The target is the bacterial HTH-type transcriptional activator HxlR.

Target sequence: MDRTMILDAYDPQCPIRNILARMSDKWSLLVIYTLSQIEKMRFGDLRRAIPDISQKMLTVTLRTLEEDGFVTRTIYPEVPPRVEYALTIRAHSLLPHIQSLIVWAKENMEPIICDRKKAAGGKR

Starting antibody Fv, numbered sequentially along each chain: VH: QVQLVQSGAEVKKPGASVKVSCKASGYDFTRYSIHWVRQAPGQGLEWMGRIGMLSGYTKYAPRLQDRVTMTRDTSTSTVYMELSSLRSEDTAVYYCARLENLGRNDYWGQGTTVTVSS VL: DVVMTQSPLSLPVTLGQPASISCKSSQSLDEFFKFSSLHWFQQRPGQSPRRLIYKASNRASGVPDRFSGSGSGTDFTLKISRVEAEDVGVYYCMQLDTHTATFGQGTRLEIK

Predicted structure:
Amino acid sequence: MDRTMILDAYDPQCPIRNILARMSDKWSLLVIYTLSQIEKMRFGDLRRAIPDISQKMLTVTLRTLEEDGFVTRTIYPEVPPRVEYALTIRAHSLLPHIQSLIVWAKENMEPIICDRKKAAGGKR
Amino acid sequence: QVQLVQSGAEVKKPGASVKVSCKASGYDFTRYSIHWVRQAPGQGLEWMGRIGMLSGYTKYAPRLQDRVTMTRDTSTSTVYMELSSLRSEDTAVYYCARLENLGRNDYWGQGTTVTVSS
Amino acid sequence: DVVMTQSPLSLPVTLGQPASISCKSSQSLDEFFKFSSLHWFQQRPGQSPRRLIYKASNRASGVPDRFSGSGSGTDFTLKISRVEAEDVGVYYCMQLDTHTATFGQGTRLEIK
Repeated sequence: MDRTMILDAYDPQCPIRNILARMSDKWSLLVIYTLSQIEKMRFGDLRRAIPDISQKMLTVTLRTLEEDGFVTRTIYPEVPPRVEYALTIRAHSLLPHIQSLIVWAKENMEPIICDRKKAAGGKR
Repeated sequence: QVQLVQSGAEVKKPGASVKVSCKASGYDFTRYSIHWVRQAPGQGLEWMGRIGMLSGYTKYAPRLQDRVTMTRDTSTSTVYMELSSLRSEDTAVYYCARLENLGRNDYWGQGTTVTVSS
Repeated sequence: DVVMTQSPLSLPVTLGQPASISCKSSQSLDEFFKFSSLHWFQQRPGQSPRRLIYKASNRASGVPDRFSGSGSGTDFTLKISRVEAEDVGVYYCMQLDTHTATFGQGTRLEIK
């Protein structure tokens, strides 16, 4: 990298900033976590596993994850065609980091919510 | 019907390697991960690691990661666990298991006894 | 690494009486996305283990309703409301997530 991380962080087109923004999406994290439990799933399987996601939102999420190399989409030439989604090795390598963030969030959730309530309940 | 059938008992000398097989049937082999769990005589269960059948992704227990290798052959629906540099404390029953974190039913092989003695 | 600690390690019980097994984890097991939790396994003499309880409190298929699980965070309990002869064996708690798994030491349940 020919320039420092600080310079990259202030650039709106920064690749790291863009990657982090796309991965921190609620639905992207849920899909990645779900596919870590079952090696491959059809679209309907994913919808049943994430019941509050809309069909449109799941479609967009899977497309984004495929574009970023976290999910593969495989079409089997059956009648009707069977489509399955799976995590890539890149996505598997991300899982421990996601888990660490979840653990930290669980440990800090109560203090954060408490501070948020103090800020909201206080005049100024 | 889901079945996991393991290879037969083995007797090994210290320093050798052992390779245990686990043949799966009754389900889509590439859909789930397989875990390996061992149990020394009179002792508890020890998780050894996991392998994803589709991706080939592996994660091993830190205590064993230097000596354990897990592989799969999707054409025969078979998982292998190889443990090298065997010691007497590796004497155990070795299980393969299909474990789902979402809390569905689990399936276990019958166990393979590995005895390490001089 | 997550450490799972069971107590007691040995549990002699009179037939028909209740039994209770405790499991403590070194880290909170509460799920953010409902995907990782505490599970309970039973191993009868001479048999492979089987799952009794998944996600702390849910009975697996075919498990009698005398088995129940409870707890959250780091503290979990398996209860048998009325012990039967077929319940003899070793009981394990286990944390399982996408990264690793860890068993407790086991609790040997015996009829006295």

Every structure and outcome here is a computed prediction, with nothing measured in a laboratory.

## Trial 1: light Thr98Leu

Taken alone, light Thr98Leu is predicted to bind more tightly than the starting design. In CDR-L3, threonine rests against target Tyr33 and Ser36, whereas leucine meets Tyr33, Ile98 and Gln99. The larger nonpolar side chain probably fills this patch better, although light Asp30 loses touch with target Lys106. This variant becomes the baseline, the design that subsequent substitutions are made on and compared with.

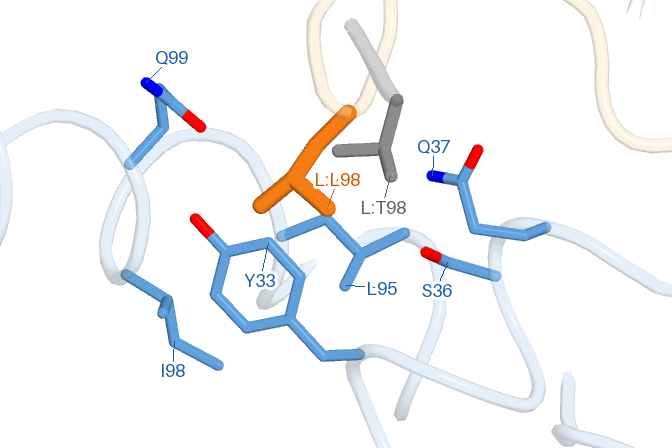
Light Thr98Leu, with the old side chain gray, the new one orange, and target residues including Tyr33, Ile98 and Gln99 blue. The close-ups each come from a single predicted structure, whose polar contacts are dashed; the text goes by what most predictions agree on, which may be fewer bonds.

## Trial 2: heavy Leu54Val

Against the baseline, heavy Leu54Val ties on predicted affinity. Either CDR-H2 residue touches target Glu39 and hydrogen-bonds to it through the binder's backbone, which may explain the tolerance. Valine adds contacts with target Lys40 and Ala86, but heavy Ser55 loses its backbone bond to Glu39. Leucine stays.

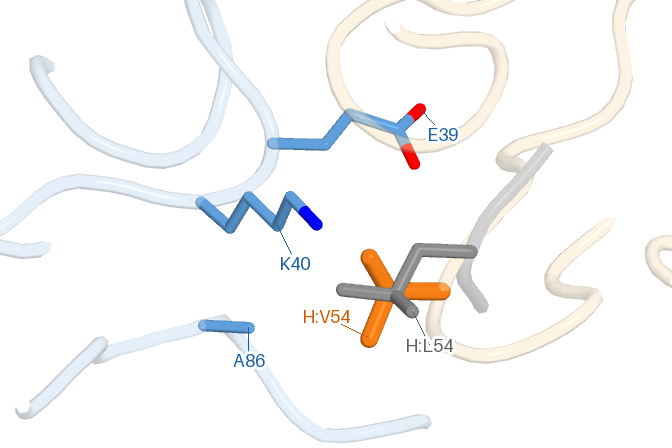
Heavy Leu54Val beside target Glu39, Lys40 and Ala86.

## Trial 3: heavy Gly52Trp

With heavy Gly52Trp, computed affinity improves over the baseline. Glycine in CDR-H2 only grazes target Glu39. Tryptophan lies against Glu39 and His92 and hydrogen-bonds to the backbone of target Ser36, suggesting that a long side chain fills previously empty space. The substitution is carried forward.

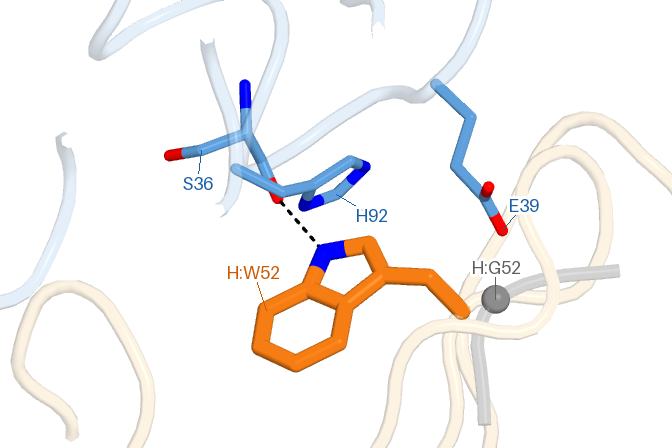
Heavy Gly52Trp with target Ser36, Glu39 and His92.

## Trial 4: heavy Arg31Tyr

On its own, heavy Arg31Tyr is expected to bind far less tightly than the baseline. In CDR-H1, tyrosine preserves the backbone-to-backbone hydrogen bond with target Glu39 and the packing against Lys40. It loses arginine's salt bridge to target Glu84, hydrogen bond to the Lys40 backbone and contact with Ile38. A neutral ring apparently cannot replace these, so arginine stays.

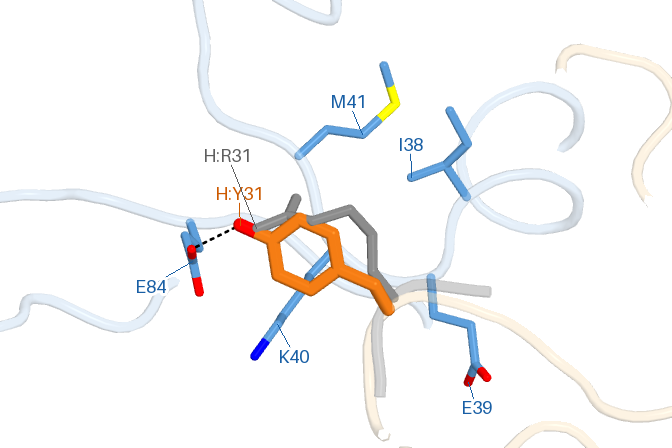
Heavy Arg31Tyr near target Ile38, Glu39, Lys40 and Glu84.

## Trial 5: heavy Leu102Asn

Compared with the baseline, heavy Leu102Asn loses on modelled affinity. The CDR-H3 leucine sits against target Gln37 and Ile38, while asparagine only brushes Gln37. Lost nonpolar packing is the likely cost, and leucine is kept.

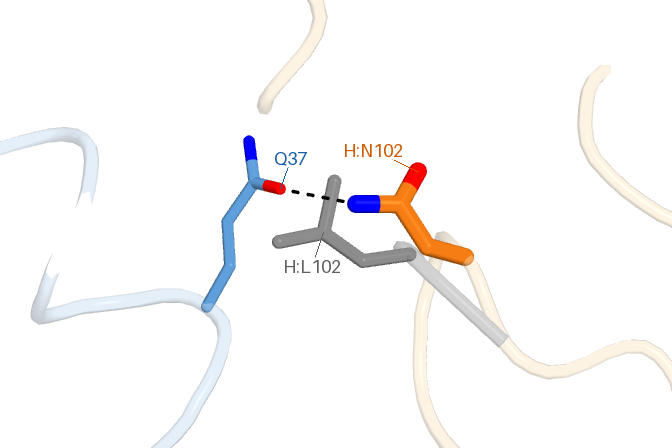
Heavy Leu102Asn beside target Gln37, with the old binder laid onto the new pose.

## Trial 6: light Leu98Glu

For light Leu98Glu, predicted affinity falls far below the baseline. Leucine contacts target Tyr33, Ile98 and Gln99, and its backbone hydrogen-bonds to Gln99. The glutamate variant cannot be placed reliably, so its contacts are unknown, though burying a charge in this largely nonpolar patch would plausibly be costly. The substitution is dropped.

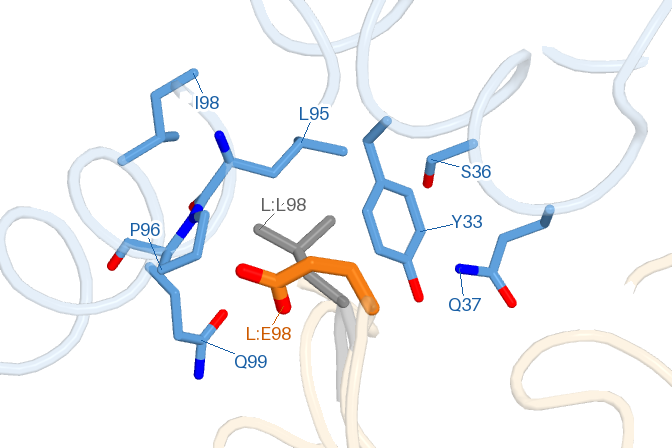
Light Leu98Glu with target Tyr33, Leu95, Ile98 and Gln99.

## Trial 7: light Leu98Asn

By itself, light Leu98Asn is predicted to bind much more weakly than the baseline. No dependable structure shows what becomes of leucine's contacts with target Tyr33, Ile98 and Gln99. Since asparagine is uncharged and near leucine in size, polarity itself appears to be a liability here. Leucine remains.

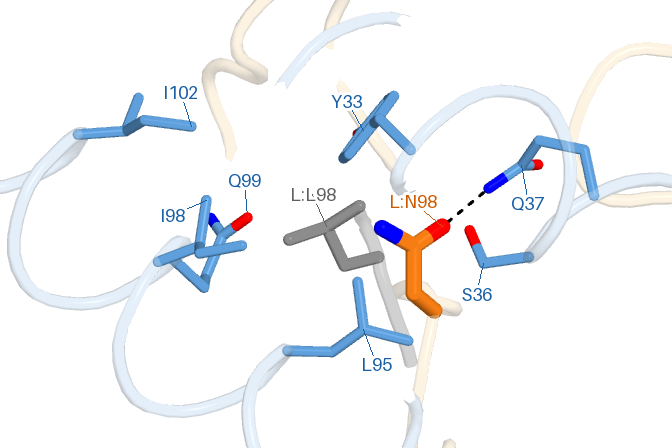
Light Leu98Asn among target Tyr33, Ile98, Gln99 and Ile102.

## Trial 8: heavy Ser33Asn

Set against the baseline, heavy Ser33Asn comes out level on computed affinity. This CDR-H1 position keeps its backbone hydrogen bond to target Glu39, and asparagine adds a bond to the backbone of target Ser36. The new bond may only repay the cost of stripping water from the amide. Serine stays.

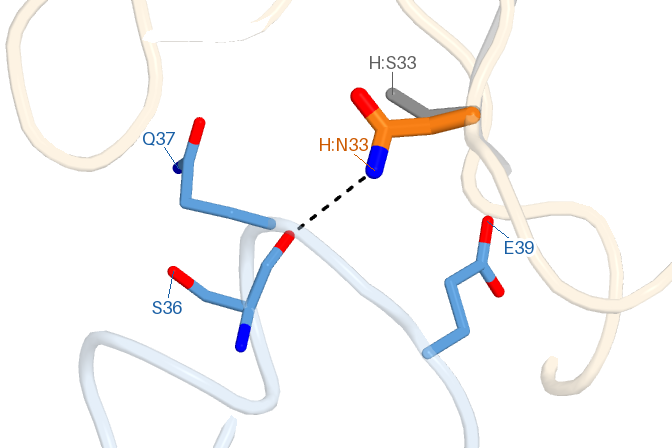
Heavy Ser33Asn with target Ser36, Gln37 and Glu39.

## Trial 9: heavy Tyr32Phe

With heavy Tyr32Phe, predicted affinity holds at about the baseline level. The CDR-H1 tyrosine only skims target Ile38 and Glu39, and phenylalanine is similarly loose against these and Gln37. The hydroxyl seems to contribute little, and the baseline is unchanged.

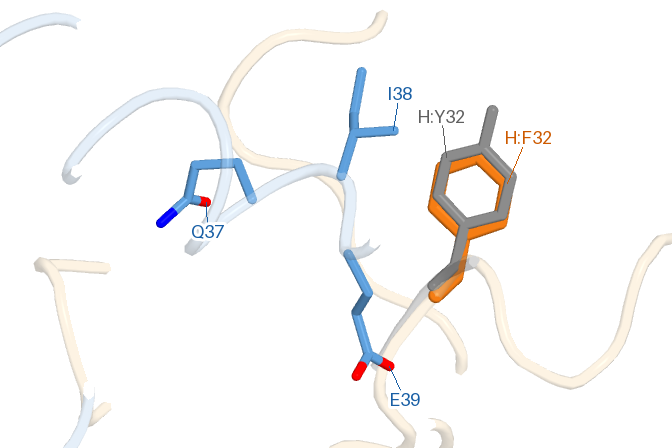
Heavy Tyr32Phe near target Gln37, Ile38 and Glu39.

## Trial 10: heavy Asp28Tyr

Taken alone, heavy Asp28Tyr is expected to bind far less tightly than the baseline. Aspartate in CDR-H1 forms a salt bridge with target Lys40, which neutral tyrosine cannot make. That loss is a plausible cause, although the variant's placement is too uncertain to show new contacts. Aspartate is kept.

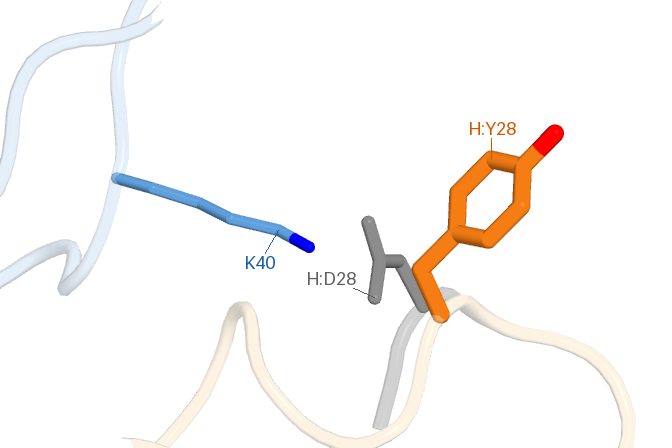
Heavy Asp28Tyr beside target Lys40, with the variant laid onto the earlier design's pose.

## Trial 11: heavy Arg31Val

Against the baseline, heavy Arg31Val loses on predicted affinity. Like tyrosine, valine retains the backbone bond with target Glu39 and touches Lys40, but gives up the Glu84 salt bridge, the bond to the Lys40 backbone and the Ile38 contact. Both results suggest that arginine's reach and charged tip matter, and it stays.

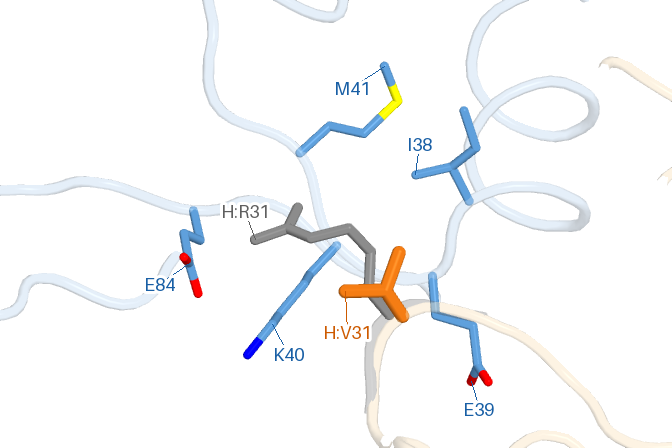
Heavy Arg31Val with target Ile38, Glu39, Lys40 and Glu84.

## Trial 12: light His99Leu

With light His99Leu, modelled affinity rises above the baseline. Both side chains at this CDR-L3 position lie against target Leu95 and Pro96, so the contacts alone do not explain the gain. Leucine may simply suit these nonpolar partners better than a polar imidazole does. The substitution joins the baseline.

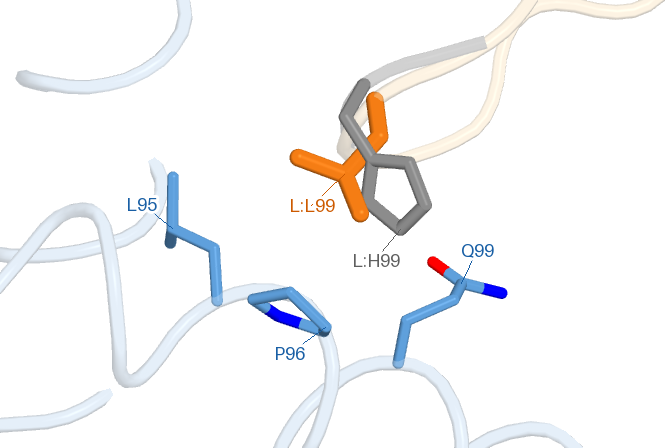
Light His99Leu beside target Leu95, Pro96 and Gln99.

## Trial 13: heavy Glu100Leu

On its own, heavy Glu100Leu is predicted to bind about as tightly as the baseline. The CDR-H3 glutamate has no consistent target contact, and leucine scarcely reaches target Gln37. Hydrogen bonds appear elsewhere, from heavy Arg50 to target Ser36 and from heavy Asn101 to Gln37, without evident benefit. Glutamate remains.

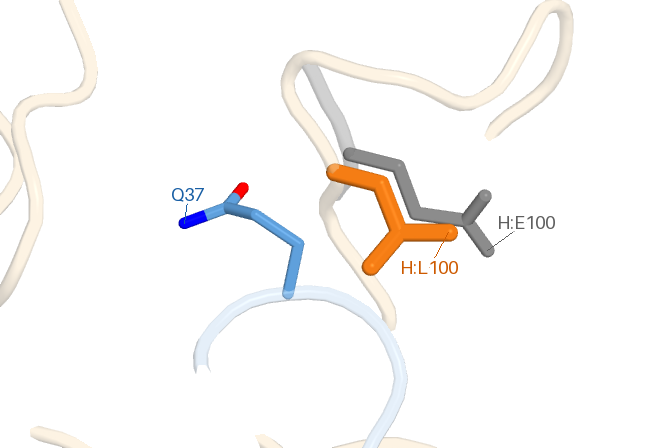
Heavy Glu100Leu near target Gln37.

## Trial 14: heavy Ser55Asn

Compared with the baseline, heavy Ser55Asn ties on computed affinity. Serine in CDR-H2 hydrogen-bonds to target His92, whereas asparagine bonds to the backbone of target Leu87 and touches Ile89. This looks like an even exchange, and serine stays.

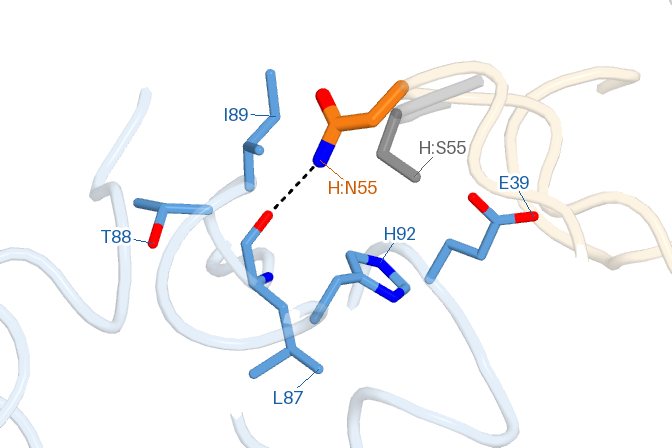
Heavy Ser55Asn with target Leu87, Ile89 and His92.

## Trial 15: heavy Trp52Lys

For heavy Trp52Lys, the baseline's predicted affinity is roughly retained. Lysine loses the bond to the target Ser36 backbone, but still lies along Glu39 and His92 and adds a hydrogen bond to His92. Reaching these residues seems to matter more than having an aromatic ring. Tryptophan is kept.

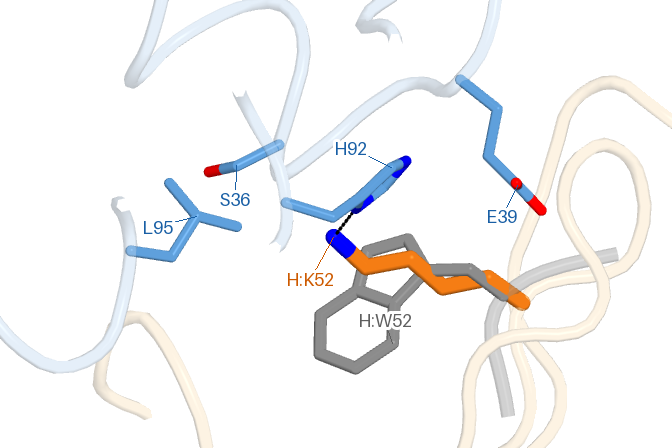
Heavy Trp52Lys among target Ser36, Glu39, His92 and Leu95.

## What the predictions favor

The best design of the series combines light Thr98Leu, heavy Gly52Trp and light His99Leu. It ranks far above the start in predicted binding, with moderate confidence in its modelled interface.

Final sequence: VH: QVQLVQSGAEVKKPGASVKVSCKASGYDFTRYSIHWVRQAPGQGLEWMGRIWMLSGYTKYAPRLQDRVTMTRDTSTSTVYMELSSLRSEDTAVYYCARLENLGRNDYWGQGTTVTVSS VL: DVVMTQSPLSLPVTLGQPASISCKSSQSLDEFFKFSSLHWFQQRPGQSPRRLIYKASNRASGVPDRFSGSGSGTDFTLKISRVEAEDVGVYYCMQLDLLTATFGQGTRLEIK

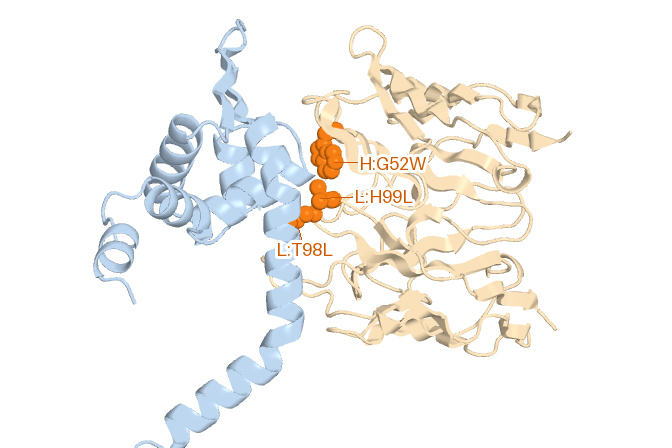
The whole final complex, with the target pale blue, the binder pale orange and side chains that differ from the start as orange spheres.

On the light chain, the predictions favor nonpolar side chains facing the target's helices: Leu98 against target Tyr33, Ile98 and Gln99, and Leu99 against target Leu95 and Pro96. Light Phe32 and Phe33 extend this packing, and light Glu31 pairs with target Lys106, though these positions are untested.

On the heavy chain, they favor complementary charges, with Asp28 meeting target Lys40 and Arg31 reaching target Glu84. Heavy position 52 benefits from a long side chain, tryptophan or lysine, spanning target Glu39 and His92, and heavy position 102 prefers leucine to asparagine beside target Gln37. Heavy positions 32, 33, 54, 55 and 100 tolerate the substitutions tried without gaining from them, even when new hydrogen bonds appear.

The changes to avoid, by these predictions, are polar or charged replacements for light Leu98, a polar replacement for heavy Leu102, and removal of the charge at heavy Asp28 or Arg31.